# A nanobody against a HicB family antitoxin

The starting design is a nanobody that sits against a mostly helical face of its target, a type II toxin-antitoxin system HicB family antitoxin from Gemmatimonadota.

Target: MSTKAENINYYMNLPYGERVLREVLEDGSSYYVARVVELEGCTSHGDTPAEALWNLQDAKLLYIETMLEDGLEPPLPRNQAVQRAT

Starting design: QVQLQESGGGLVQPGGSLRLSCIASGRTSGIVSMGWFRQVPGKERTFVSGIFWSLETPYYVNSVKGRFTISRDRAKNTVYLQMNSLKPEDTAVYYCAAIYSITHSRYWGQGTQVTVSS

Computed backbone of the complex, before any changes:
Amino acid sequence: MSTKAENINYYMNLPYGERVLREVLEDGSSYYVARVVELEGCTSHGDTPAEALWNLQDAKLLYIETMLEDGLEPPLPRNQAVQRAT
Amino acid sequence: QVQLQESGGGLVQPGGSLRLSCIASGRTSGIVSMGWFRQVPGKERTFVSGIFWSLETPYYVNSVKGRFTISRDRAKNTVYLQMNSLKPEDTAVYYCAAIYSITHSRYWGQGTQVTVSS
């Protein structure tokens, strides 16, 4: 592996699954929670789906940085097998 | 302290174009993403577009997809919002936002007025 920054950028650019769900609060208001499918606990929120997804990139960066700093390898996205077969 | 300075707003006819710029200065080394919000008087600021500093994939609210393009210049700590095919409903004060990775704190600029009317 070349450098820590290059390693982080490699994972940041992998095709992780991202999902957004609407959450409704007790007062009837709502917000959106985004998560990275393959990275358990990697979540964010926002007032719109697009904002939640934008915030998710910061959460993903922190998640990947923390794993690599701890000597762990982040999980790979599930869809990599299709690309390798071609 | 980080300071954000927006520019490029103005008065334009429907169908016209403007390019907004936001320059970050001061303690910029912790900034990981930048984006644009807009606010109409009497309403909350709403997300328009955002970009993560090290990624090429931008994010857009649905109402501006295909019309607005966000881009960045890493060397100048600057983000741009190219606004094409402007509509009266795009009239708002546009604010630049920046996010630090360590604190996840948002910093805001002073805003730039965009007015779309005939």

Numbering runs sequentially along each chain. The binder's Ser33, Phe37, Phe47, Tyr59 and Ile99 surround target Trp54, while its CDR2 loop reaches target Met12 and Gln57. All structures and outcomes here are computed, not measured in a laboratory. Each step swaps binder residues in the best design so far and is compared with it.

## Around target Asp58

Step 1. In CDR3, Ile99 rests against target Trp54 and Asp58. Does p.Ile99Asn strengthen binding?

Prediction: Yes, and the swap is kept. Asn99 and Ser33 both hydrogen-bond to Asp58, while binder His104 stops doing so. An amide probably suits this carboxylate better than a hydrocarbon does.

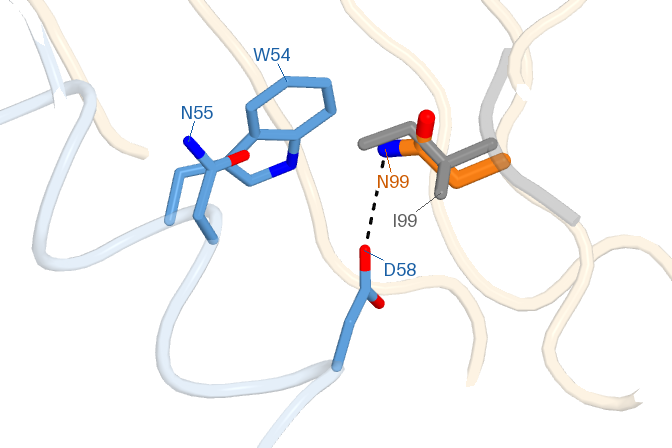
The p.Ile99Asn swap, with the old side chain gray, the new one orange, and target Trp54, Asn55 and Asp58 blue. Only one of the repeated predictions is pictured each time, with dashes for its possible hydrogen bonds; the text follows the consensus of the predictions, so the two can differ.

Step 2. In CDR2, Phe52 lies across target Met12, Gln57, Asp58 and Leu61. Does p.Phe52Ile improve binding?

Prediction: No, it makes binding worse. Ile52 reaches only Gln57, apparently leaving bare some surface that the ring covered.

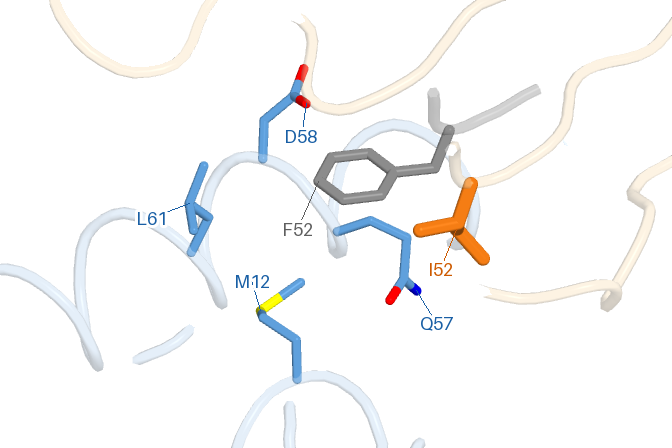
The p.Phe52Ile swap beside target Met12, Gln57, Asp58 and Leu61.

Step 3. Ser101 in CDR3 has no consistent contact with the target. Is binding enhanced by p.Ser101Val?

Prediction: No, greatly diminished. No reliable pose emerges, so contacts cannot explain the result; a branched side chain may crowd the loop.

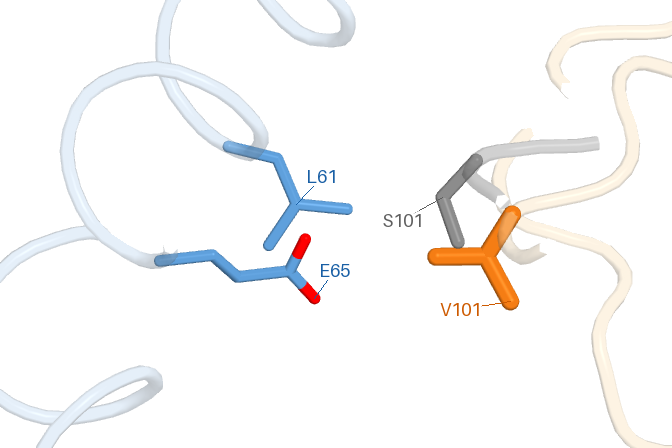
The p.Ser101Val variant laid onto the earlier pose, near target Leu61 and Glu65.

## The Trp54 helix and its neighbors

Step 4. Arg106 in CDR3 hydrogen-bonds to target Asn55. Does p.Arg106Asn make the association less stable?

Prediction: Yes, far less stable, and the binder's placement becomes uncertain. Asparagine may be too short to bridge the gap.

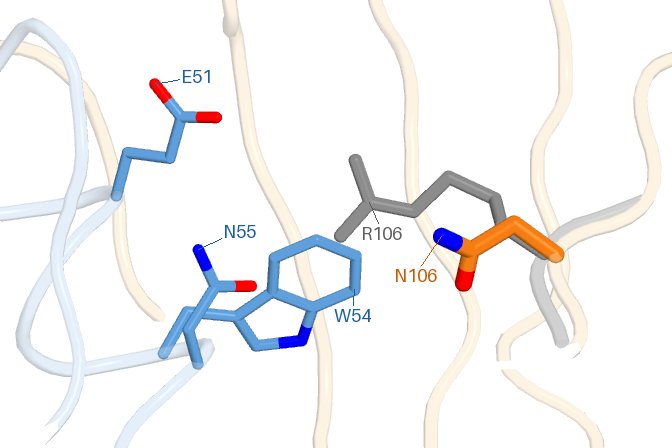
The p.Arg106Asn variant laid onto the earlier pose, near target Glu51, Trp54 and Asn55.

Step 5. Phe52 still spans the target from Met12 to Leu61. Would p.Phe52Leu help or hurt the interaction?

Prediction: Hurt. Leu52 meets only Gln57, and binder Ile51 loses a backbone hydrogen bond to target Trp54. In this setting, a smaller hydrophobic group seems a poor substitute for the ring.

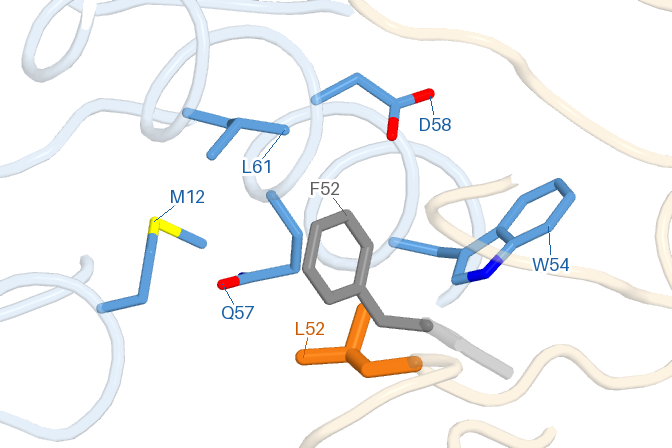
The p.Phe52Leu swap among target Met12, Trp54, Gln57, Asp58 and Leu61.

Step 6. Arg106 retains its hydrogen bond to target Asn55. Is the p.Arg106Lys variant a stronger or weaker binder?

Prediction: Weaker. Lys106 only grazes Trp54 and Asn55, and binder Phe52 slips off Asp58. The charge is unchanged, so arginine's reach and hydrogen-bonding guanidinium group probably matter.

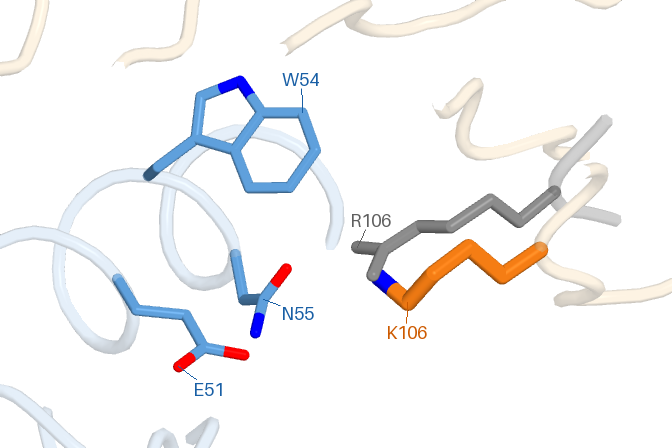
The p.Arg106Lys swap near target Glu51, Trp54 and Asn55.

Step 7. Ser33 in CDR1 touches target Trp54 and hydrogen-bonds to Asp58. Does p.Ser33Met improve binding?

Prediction: No, it makes binding much worse, with no trustworthy pose. Methionine lacks the hydroxyl and is likely too bulky here.

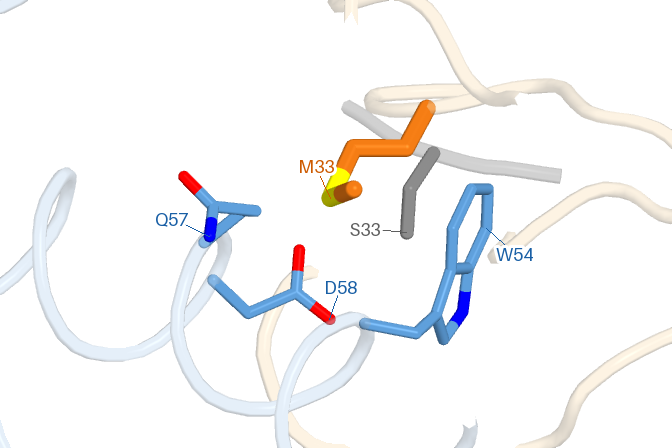
The p.Ser33Met swap near target Trp54, Gln57 and Asp58.

Step 8. Gly35 in CDR1 just brushes target Trp54. Is binding enhanced by p.Gly35Ile?

Prediction: No, sharply diminished, and the complex has no dependable arrangement. Having no side chain, glycine may leave room that the target's indole ring needs.

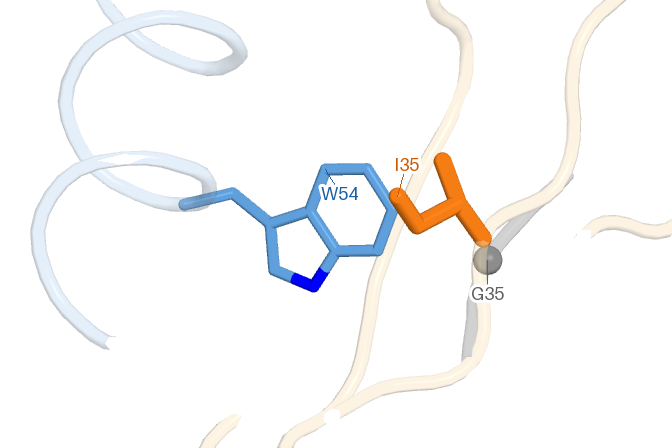
The p.Gly35Ile variant laid onto the earlier pose, beside target Trp54.

## Where CDR1 and CDR2 meet the target

Step 9. Val32 in CDR1 leans on target Leu61. In CDR2, Phe52 covers Met12, Gln57, Asp58 and Leu61, while Ser54 skims target Asn9. Do p.Val32Ser, p.Phe52Ile and p.Ser54Ile together make the association less stable?

Prediction: No, it becomes more stable, and all three are kept. Ser32 hydrogen-bonds to Asp58, Ile52 touches Gln57, and Ile54 lightly meets target Ile8, Asn9, Met12 and Leu61. Binder Ser101 also settles against Asp58. Since p.Phe52Ile alone was unfavorable, its companions presumably compensate, though neither can be credited separately.

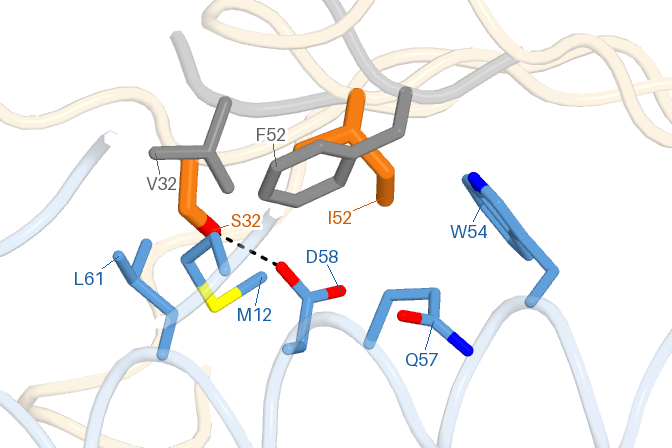
The p.Phe52Ile and p.Val32Ser swaps with target Met12, Trp54, Gln57, Asp58 and Leu61.

Step 10. Ser33 still contacts target Trp54 and hydrogen-bonds to Asp58. Would p.Ser33Asp help or hurt?

Prediction: Hurt, severely, leaving no credible pose. A carboxylate would likely repel Asp58 and, like methionine, cannot replace serine's small hydrogen-bond donor.

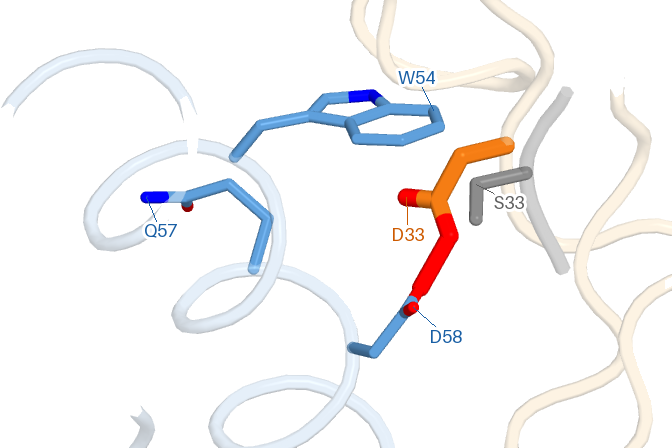
The p.Ser33Asp swap near target Trp54, Gln57 and Asp58.

Step 11. Leu55 in CDR2 rests on target Met12. Is the p.Leu55Asn variant a stronger or weaker binder?

Prediction: Stronger, so it carries forward. The binder's new Asn55 hydrogen-bonds to target Asn13, and Ile54 sits closer against Asn9. These gains at a polar edge seem to outweigh losing binder Ile51's backbone bond to Trp54.

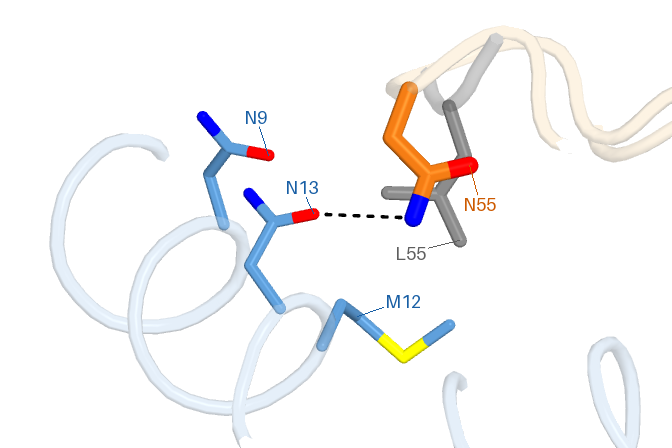
The p.Leu55Asn swap beside target Asn9, Met12 and Asn13.

Step 12. Ile52 touches target Gln57, Asn99 meets Trp54 and hydrogen-bonds to Asp58, and Ser101 lies against Asp58. Do p.Ile52Trp, p.Asn99Lys and p.Ser101Arg together improve binding?

Prediction: No, they make it much worse. Yet Trp52 covers Met12, Gln57, Asp58 and Leu61, Lys99 forms a salt bridge with Asp58, and Arg101 touches Leu61 and pairs with target Glu65. These attractive contacts do not explain the loss, and no single swap can be blamed.

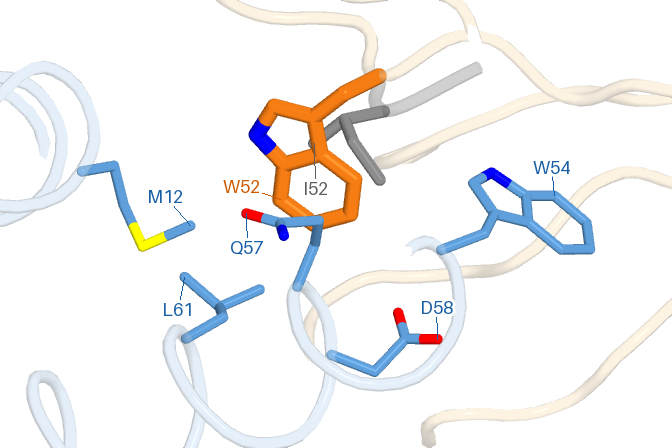
The p.Ile52Trp swap among target Met12, Trp54, Gln57, Asp58 and Leu61.

Step 13. Tyr59 in CDR2 lies along target Leu53, Trp54 and Gln57, hydrogen-bonding to the last. Is binding enhanced by p.Tyr59Asp?

Prediction: No, diminished. Asp59 keeps Leu53 and Trp54 but loses Gln57, although binder Ile52 now reaches Asp58. Tyrosine probably works by combining a broad ring with a far-reaching hydroxyl.

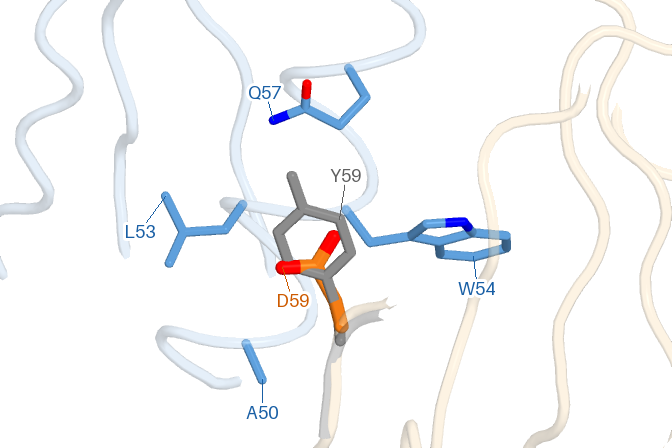
The p.Tyr59Asp swap near target Ala50, Leu53, Trp54 and Gln57.

Step 14. Ile52 contacts just Gln57 on the target. Does p.Ile52Ser make the association less stable?

Prediction: No, stability is about the same, and Ile52 stays. Ser52 still touches Gln57, Ile54 presses on Met12, and binder Asn55 trades target Asn13 for a hydrogen bond to Met12's backbone. With the ring already gone and its neighbors changed, position 52 seems to contribute little.

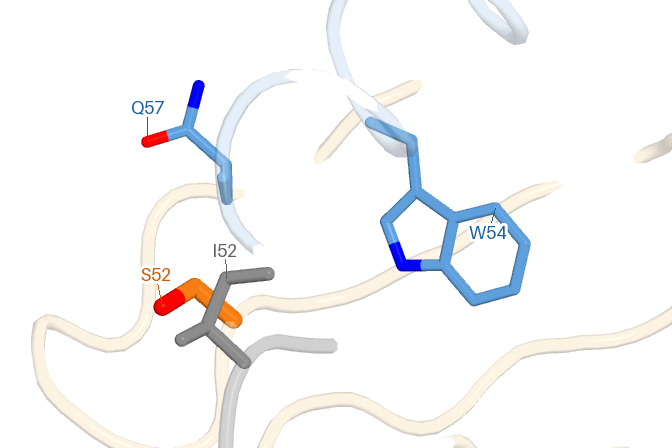
The p.Ile52Ser swap beside target Trp54 and Gln57.

## Target Leu61 and Trp54

Step 15. Ser101 sits against target Asp58. Would p.Ser101Ala help or hurt the interaction?

Prediction: Help, and the swap is adopted. Ala101 touches both Asp58 and Leu61, and binder Ile102 joins it on Leu61. A methyl group plausibly suits this nonpolar patch without valine's bulk.

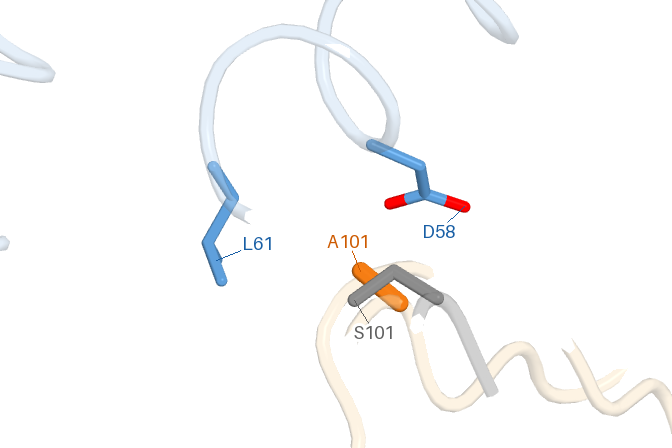
The p.Ser101Ala swap beside target Asp58 and Leu61.

Step 16. Gly35 remains in faint contact with target Trp54. Is the p.Gly35Phe variant a stronger or weaker binder?

Prediction: Far weaker, with no convincing pose. As with isoleucine, the side chain probably takes space that Trp54 needs.

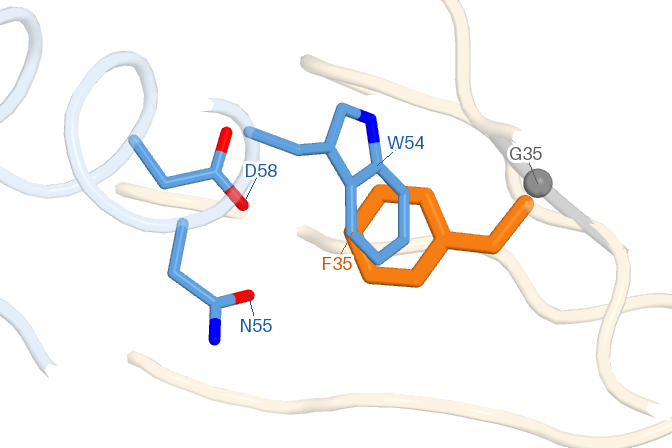
The p.Gly35Phe variant laid onto the earlier pose, near target Trp54, Asn55 and Asp58.

## What this target wants

The best design overall comes from step 15 and carries p.Val32Ser, p.Phe52Ile, p.Ser54Ile, p.Leu55Asn, p.Ile99Asn and p.Ser101Ala. It is predicted to bind far better than the start, with a confidently modelled interface.

Final design: QVQLQESGGGLVQPGGSLRLSCIASGRTSGISSMGWFRQVPGKERTFVSGIIWINETPYYVNSVKGRFTISRDRAKNTVYLQMNSLKPEDTAVYYCAANYAITHSRYWGQGTQVTVSS

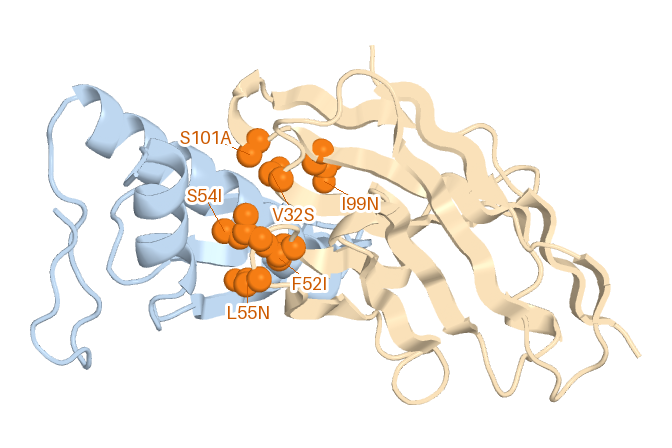
The final complex, with the target pale blue, the binder pale orange, and side chains that differ from the start as orange spheres.

The predictions favor a roomy aromatic cradle for target Trp54, made of binder Phe37, Phe47 and Tyr59, with Gly35 leaving space. Around target Asp58 they favor small, neutral hydrogen-bond donors: Ser33 and Asn99, joined by Ser32, which is never tested alone.

Farther out, the favored hydrogen bonds join binder Tyr59 to target Gln57, binder Arg106 to target Asn55, and binder Asn55 to target Asn13. Target Leu61 suits nonpolar partners, a small Ala101 alongside Ile102. Binder position 52 depends on context, preferring its ring until Ser32 and Ile54 arrive.

The predictions argue against bulk at binder positions 33, 35 and 101, acidic residues at 33 and 59, and shortening Arg106. They also give no reason to assume that extra salt bridges make a better design.